Interviewer: An asparagine near the start of a helix marks the site on our target, a bacterial MIP18 family-like domain-containing protein. The binder is a nanobody, numbered sequentially rather than by an antibody scheme.

The target is: MTDPVDSAAVLAALSTVSDPEHGINIVDLGLVYGVDVAPGQVTVRLTLTSPGCPMGNLILGDAEEAVQGVVAPGTVVDLELVWEPPWGPERMSDAAKQHFGWD

The starting nanobody is: EVQLVESGGGVVQPGGSLRLSCAASGFTISDYNMYWYRQAAGIERELIASIRGGGKTRYVDSVKGRFTISRDNSENTMYLQMNSLRAEDTGLYYCAARNWLRPDSKRYWGQGTLVTVSS

A model of the two together, with the target as the first chain:
Amino acid sequence: MTDPVDSAAVLAALSTVSDPEHGINIVDLGLVYGVDVAPGQVTVRLTLTSPGCPMGNLILGDAEEAVQGVVAPGTVVDLELVWEPPWGPERMSDAAKQHFGWD
Amino acid sequence: EVQLVESGGGVVQPGGSLRLSCAASGFTISDYNMYWYRQAAGIERELIASIRGGGKTRYVDSVKGRFTISRDNSENTMYLQMNSLRAEDTGLYYCAARNWLRPDSKRYWGQGTLVTVSS
């Protein structure tokens, strides 16, 4: 049985999830607003670069599977799509800004 | 009206095979993340396989290599091919679907199909 959920491990799993529209992982793109860990439960608050993104359901589904892969089988994994604060380019990591040529 | 209907369950001997179907209506399965869950008596439902947009799949370790999830978008139907069945695979098998972009953002469930593996 895995010990209590490690938020760092959850973030590492989420960094394997790519946004196919932008070609970079969702952590570097600034889409992960938070990871809330409780006994037997993980909640990830995620956003998208726009409300109309047709790839949003794919991204959320990939994020769900990535987190499921690093938590114990009995752990409840809940992904919450949030819109506040609205995403902006300033939330991107330095690596993501370099990827888009914003250095 | 969103509806998921499972079929293909039955009684099979250990080592046997079954193919489950999940026929969807009220939505296009390629727009959704699709899942198979199973529930043994006295245990909570467990996720065992998923198929996402673009055809990506995931399996729990206990079924990996034995079960194959697939879908046929033209038939709006998801499948679970179950090979090398074991007694511990006995249970109710549910399909589920979710699209986070829908206003309710809910997981829809079928009613389940029973698989019994016994000698």
């Amino acid at each position: 049985m895995t010990d209590p959920v490690d938020s760092a491990a959850v973030l590492a799993a989420l960094s394997t999830v790519s946004d196919p529209e932008h070609g970079i992982n969702i952590v570097d793109l600034g889409l992960v607003y938070g990871v809330d860990v409780a006994p037997g439960q993980v909640t990830v608050r995620l956003t998208l670069t726009s409300p109309g993104c047709p790839m949003g359901n794919l991204i959320l589904g990939d994020a769900e599977e990535a987190v499921q892969g690093v938590v114990a089988p009995g752990t409840v994994v809940d992904l919450e799509l949030v819109w506040e604060p609205p995403w902006g380019p300033e939330r991107m990591s330095d690596a993501a800004k370099q990827h888009f040529g914003w250095d | 009206e969103v509806q998921l209907v499972e079929s293909g369950g039955g009684v099979v001997q250990p080592g046997g095979s079954l193919r489950l179907s999940c026929a969807a209506s009220g939505f296009t399965i390629s727009d959704y993340n699709m899942y198979w869950y199973r529930q043994a008596a006295g245990i909570e439902r467990e996720l065992i396989a998923s198929i996402r947009g673009g055809g990506k799949t995931r399996y729990v370790d206990s079924v990996k290599g034995r079960f194959t999830i697939s879908r046929d978008n033209s038939e709006n139907t998801m499948y679970l091919q179950m090979n090398s069945l074991r007694a511990e695979d006995t249970g109710l098998y549910y399909c589920a679907a979710r699209n986070w972009l829908r206003p309710d953002s809910k997981r829809y469930w079928g009613q389940g199909t029973l698989v019994t593996v016994s000698s």

How do they meet?

Designer: That asparagine, target N57, touches the binder's CDR1 and CDR3 loops. Further along the helix, acidic D62 and E65 face CDR2, while E64 meets binder Y35 and R107. None of these binders has been made or tested, so structures and outcomes alike are computed.

Interviewer: Each mutant is compared with the parent sequence, the best design so far. How would you describe the impact of R52S with R58S on binding?

Designer: Negative, most likely. In the parent sequence, R52 lies against target G61, D62 and E65 and forms a salt bridge with D62, while R58 pairs with E65. The mutant has no reliable placement, plausibly because serines lack the reach and charge to engage this acidic patch.

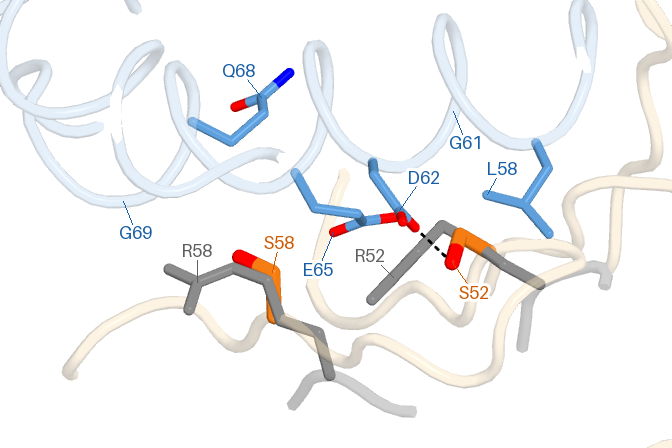
R52S and R58S near target G61, D62 and E65, with old side chains gray, new ones orange and target residues blue. Here and below, any dashes link polar atoms that lie close in one sampled model; only those that persist from model to model count as bonds in the text.

Interviewer: Does S50H with W100A weaken or strengthen binding?

Designer: It weakens predicted binding. Binder S50 hydrogen-bonds to target E65. W100 rests on target L60, G61, E64 and L79 and hydrogen-bonds to the L79 backbone. Alanine cannot cover that surface, which may explain the loss, but the mutant's pose is uncertain and neither replacement is isolated.

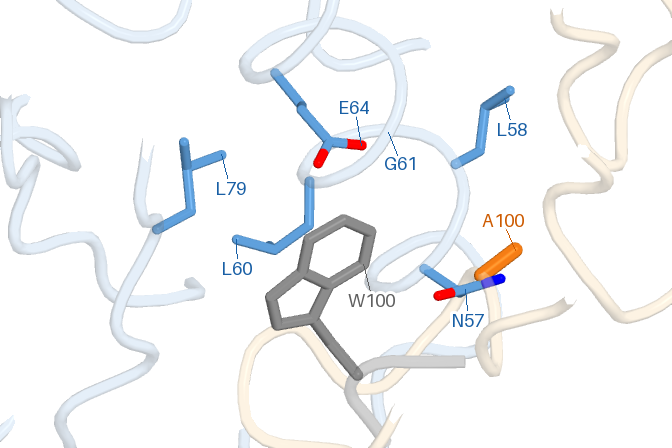
W100A laid onto the earlier pose, near target L60, G61, E64 and L79.

Interviewer: If we introduce K56R and L101N, should we expect improvement?

Designer: No, expect a decline. Binder K56 forms a salt bridge with target D62, and L101 sits against target G56 and N57. The new side chains cannot be placed with confidence, so the contacts don't reveal which is responsible.

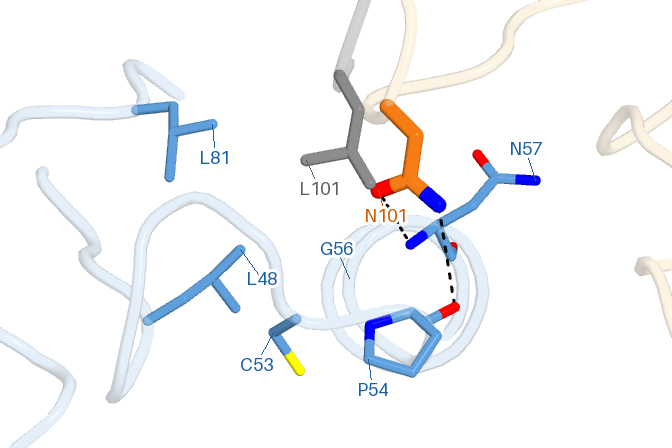
L101N near target P54, G56 and N57.

Interviewer: Characterise the effect of L101D with S105N.

Designer: Strongly favourable: predicted binding improves greatly, and this becomes the parent sequence. In CDR3, D101 keeps leucine's contact with target G56 and N57 and adds hydrogen bonds to their backbone. A helix's first turn exposes amide groups that suit a carboxylate, a plausible source of the gain. N105 only grazes target L81, where serine has no steady contact, though it may contribute.

Elsewhere, binder L47 gains contact with target Q68, R52 with the target's L58 backbone, and K56 with target E65. Binder N33 loses its hydrogen bond to the N57 backbone, and S50 its bond to E65.

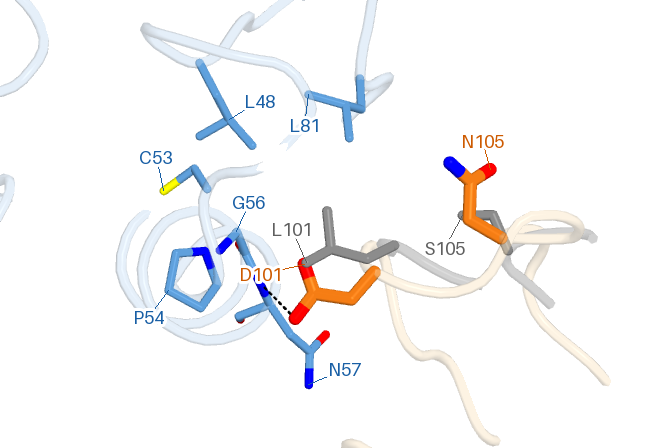
L101D and S105N near target G56, N57 and L81.

Interviewer: Rate R58S with N99S as a modification.

Designer: Very harmful, most likely. Binder R58 leans on target E65, and N99 on target N57. Shortening both may remove support along the helix, though no dependable pose shows how.

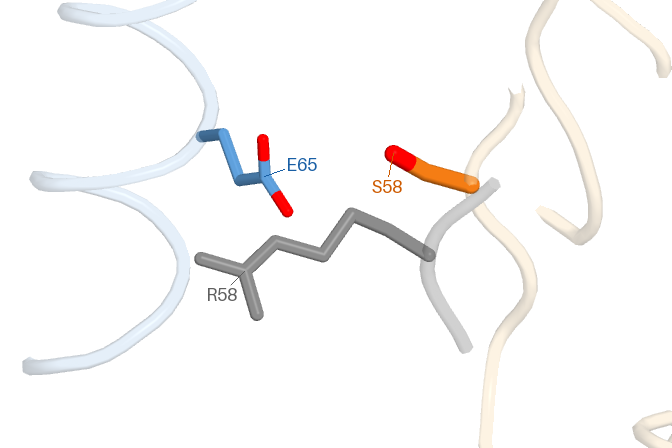
R58S beside target E65.

Interviewer: Is the mutant with R58N and R107K going to bind worse?

Designer: No, about equally by prediction, so the parent sequence stays. Binder N58 still rests on target E65, and K107 preserves the salt bridge to target E64. Neither contact appears to require arginine specifically.

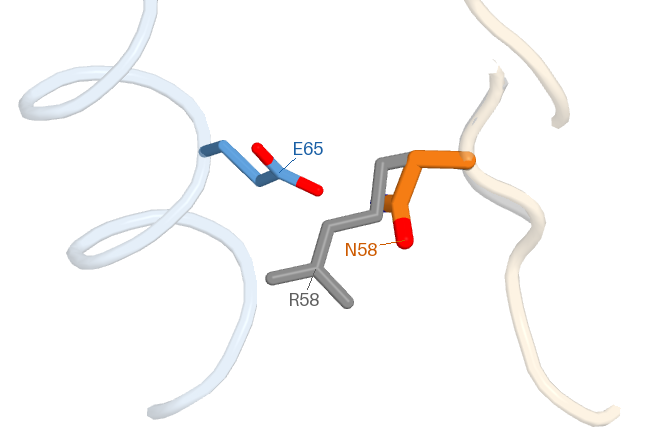
R58N beside target E65.

Interviewer: What is the impact of K56V with R98K?

Designer: Strongly negative, most likely. Binder K56 pairs with target E65, while R98 reaches a target strand, forming a salt bridge with D78 and a hydrogen bond to the L79 backbone. The mutant finds no convincing fit. Valine removes a charge, and lysine lacks arginine's broad hydrogen-bonding head, so either could matter.

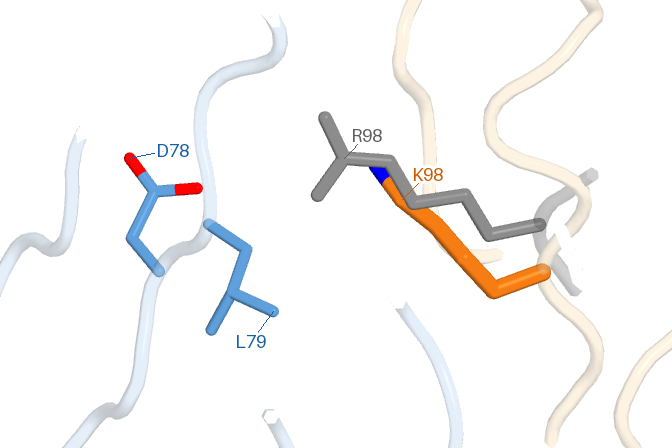
R98K beside target D78 and L79.

Interviewer: Does S50H with R58K weaken or strengthen binding?

Designer: It strengthens modelled binding, and both replacements carry forward. Where S50 only brushes target E65, the larger histidine presses against it and makes a hydrogen bond. K58 keeps arginine's contact with E65, and binder W100 gains contact with target G61. Histidine's reach is a plausible explanation, which suggests that W100A drives the earlier decline of S50H with W100A.

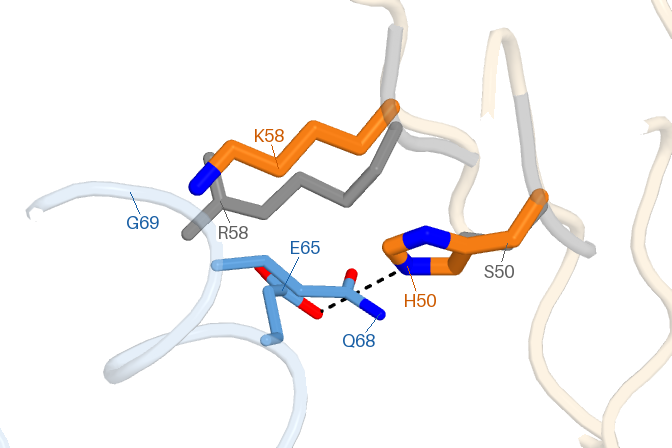
R58K and S50H near target E65 and Q68.

Interviewer: Should we expect G54H with K56R to improve the binder?

Designer: Yes, improvement is expected, and both join the parent sequence. Neither binder G54 nor, by this stage, K56 has a steady contact. H54 just skims target L58, whereas R56 forms salt bridges with target D62 and E65, acids a helical turn apart that arginine can span. That probably helps, and it casts suspicion on L101N in the earlier K56R mutant, although the backgrounds differ.

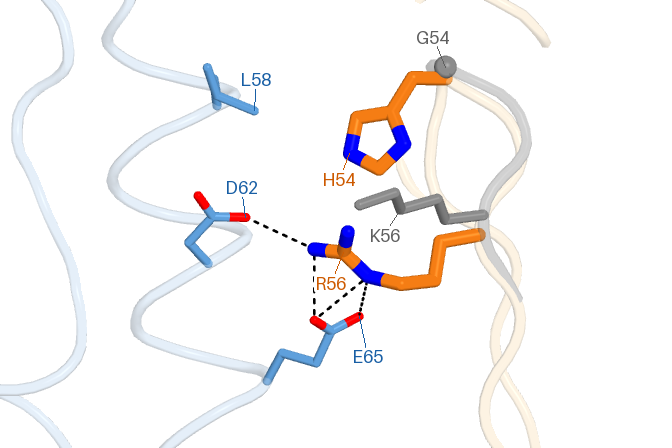
K56R and G54H near target L58, D62 and E65.

Interviewer: Characterise N99L with W100G.

Designer: Very unfavourable: predicted binding suffers badly. Binder N99 touches target N57, and W100 covers the surface from there to target L79, linking helix and strand. No clear pose emerges for the mutant. Losing the whole indole ring is the likely cause, but leucine's share is unknown.

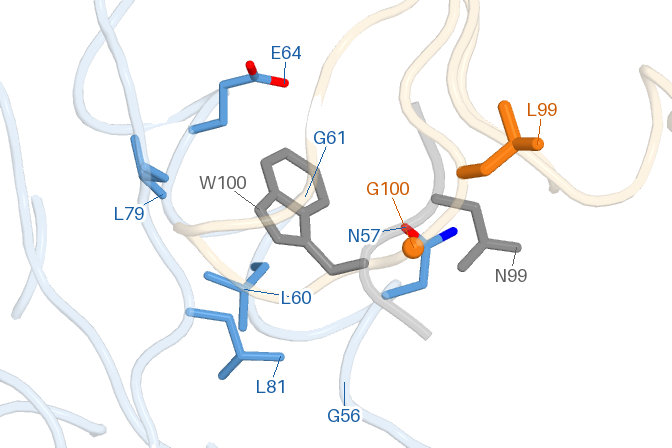
W100G and N99L laid onto the earlier pose, near target N57, L60 and L79.

Interviewer: How do you rate K58R with W100F?

Designer: Very harmful, most likely, even though R58 adds a salt bridge to its contact with target E65. F100 still touches target L60, G61 and L79, but loses tryptophan's packing against N57 and E64 and its hydrogen bond to the L79 backbone. Binder D101 also lets go of target G56. An aromatic ring alone seems insufficient: phenylalanine is smaller and has no ring NH to donate.

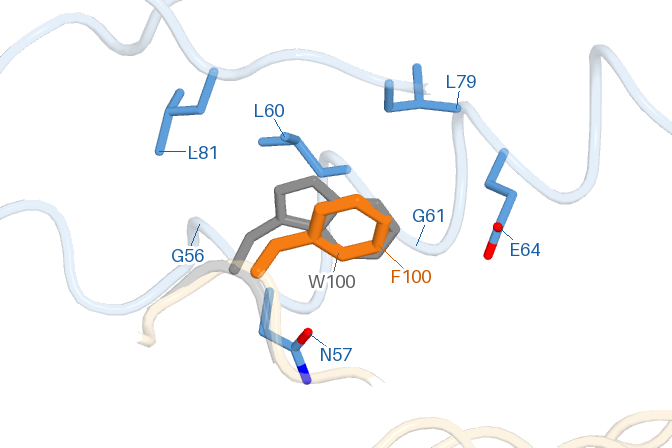
W100F near target N57, L60, G61, E64 and L79.

Interviewer: Will the mutant with N33L and R52L bind worse?

Designer: Yes, far worse in the prediction. Binder N33 hydrogen-bonds to target N57. R52 lies over target G61, bonds to the L58 backbone and pairs with D62 and E65. Leucine side chains can make none of those polar bonds, perhaps explaining why the mutant has no settled position.

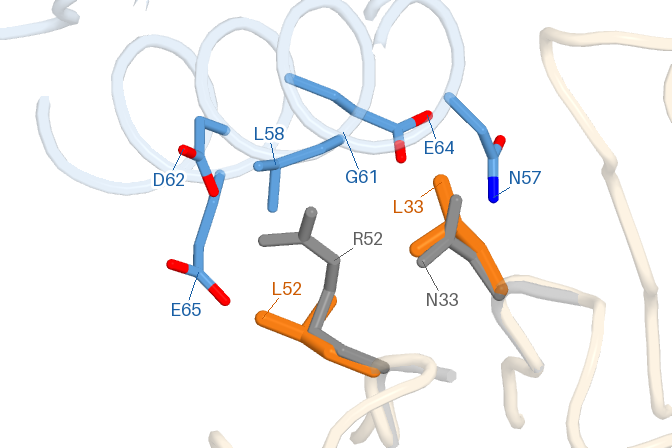
R52L and N33L laid onto the earlier pose, near target N57, L58, D62 and E65.

Interviewer: How would you describe the impact of R56Y with N99H?

Designer: Sharply negative, most likely. Tyrosine cannot reproduce R56's salt bridges to target D62 and E65, and histidine may fit poorly where N99 meets target N57. Both ideas are tentative, since the bound arrangement is unresolved.

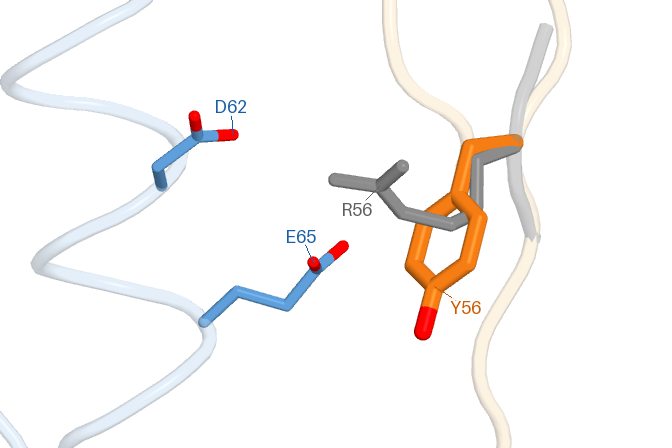
R56Y laid onto the earlier pose, beside target D62 and E65.

Interviewer: Does H50S with R52Q weaken or strengthen binding?

Designer: It greatly weakens computed binding. S50 gives up histidine's hydrogen bond and scarcely reaches target E65. Q52 hydrogen-bonds to target D62, E65 and the G61 backbone, but lacks arginine's salt bridges and its bond to target L58. Binder W100 loses its bond to target L79, while binder D31 and H54 gain contacts with target N57 and L58, respectively. Neutral hydrogen bonds may be a poor substitute for charge here, though the lost histidine could also count.

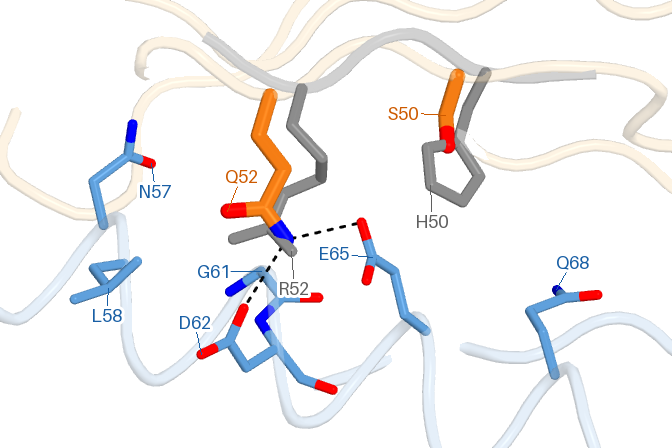
R52Q and H50S near target G61, D62 and E65.

Interviewer: If we introduce H50F and R107K, should we expect improvement?

Designer: No, expect a decline. F50 stays against target E65 without histidine's hydrogen bond, and binder K58 gains a salt bridge there. K107 keeps the pairing with target E64, as in the earlier neutral mutant, so the likelier problem is a nonpolar ring beside a carboxylate.

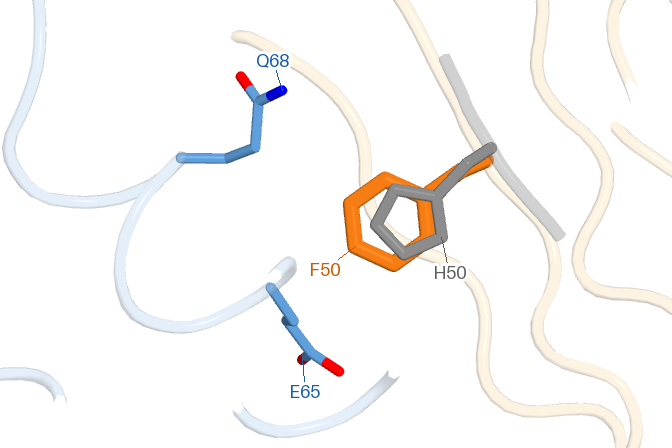
H50F near target E65 and Q68.

Interviewer: Characterise the effect of W100F with D101N.

Designer: Very unfavourable: expected binding falls steeply, with no trustworthy pose. Phenylalanine again lacks the NH that bonds to target L79, and asparagine removes the negative charge beside target G56 and N57. Since the other W100F mutant also fares very poorly, the cost of D101N itself is unclear.

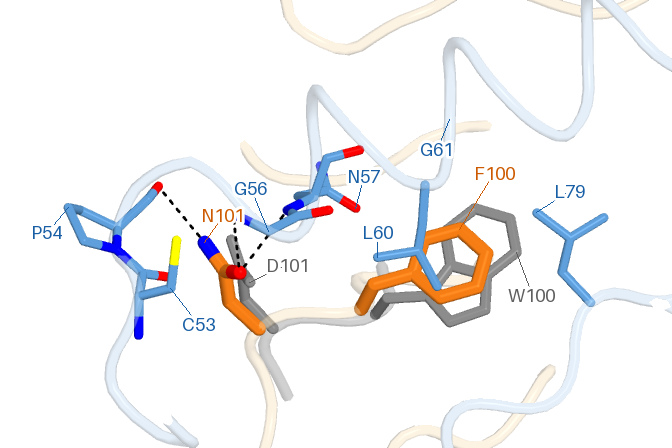
W100F and D101N near target G56, N57, L60 and L79.

Interviewer: Rate K58G with D101R.

Designer: Very harmful, most likely. Glycine removes the side chain resting on target E65. Arginine puts a long, positive group where D101 accepts hydrogen bonds from the backbone of target G56 and N57. That probably suits the helix's start badly, but the mutant's placement is too uncertain to say.

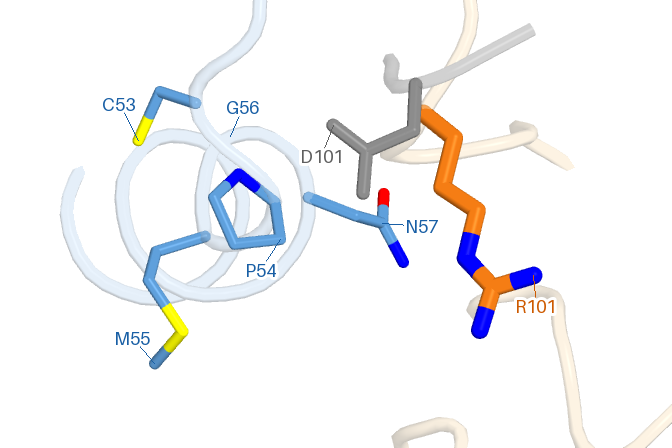
D101R laid onto the earlier pose, near target M55, G56 and N57.

Interviewer: Which design ranks best overall?

Designer: The one carrying S50H, G54H, K56R, R58K, L101D and S105N. It has a confidently modelled interface and is predicted to bind far better than the start.

Its sequence is: EVQLVESGGGVVQPGGSLRLSCAASGFTISDYNMYWYRQAAGIERELIAHIRGHGRTKYVDSVKGRFTISRDNSENTMYLQMNSLRAEDTGLYYCAARNWDRPDNKRYWGQGTLVTVSS

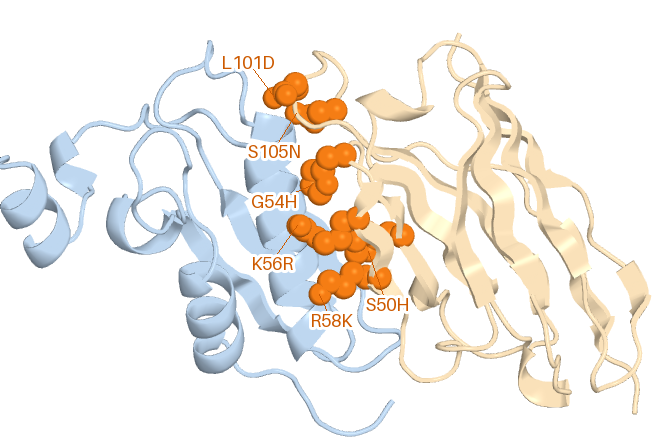
The final complex, with the target pale blue, the binder pale orange and side chains that differ from the start as orange spheres.

Interviewer: What does this target want from a binder?

Designer: Because the replacements come in pairs, individual preferences are inferences. In CDR3, the predictions favour tryptophan at 100, covering target L60 and G61 while bonding to the L79 backbone, and aspartate at 101, meeting the backbone of target G56 and N57. Binder N33 and N99 support target N57, R98 engages target D78, and Y35 and either arginine or lysine at 107 meet target E64.

In CDR2, they favour arginines at 52 and 56 facing target D62 and E65, with histidine at 50 hydrogen-bonding to E65. Binder position 58 seems more tolerant, accepting arginine, lysine or asparagine, although mutants with serine or glycine there fare poorly. The predictions argue against shrinking W100, putting a positive charge at 101, placing a nonpolar ring at 50, or removing the positive charges that face the acidic helix.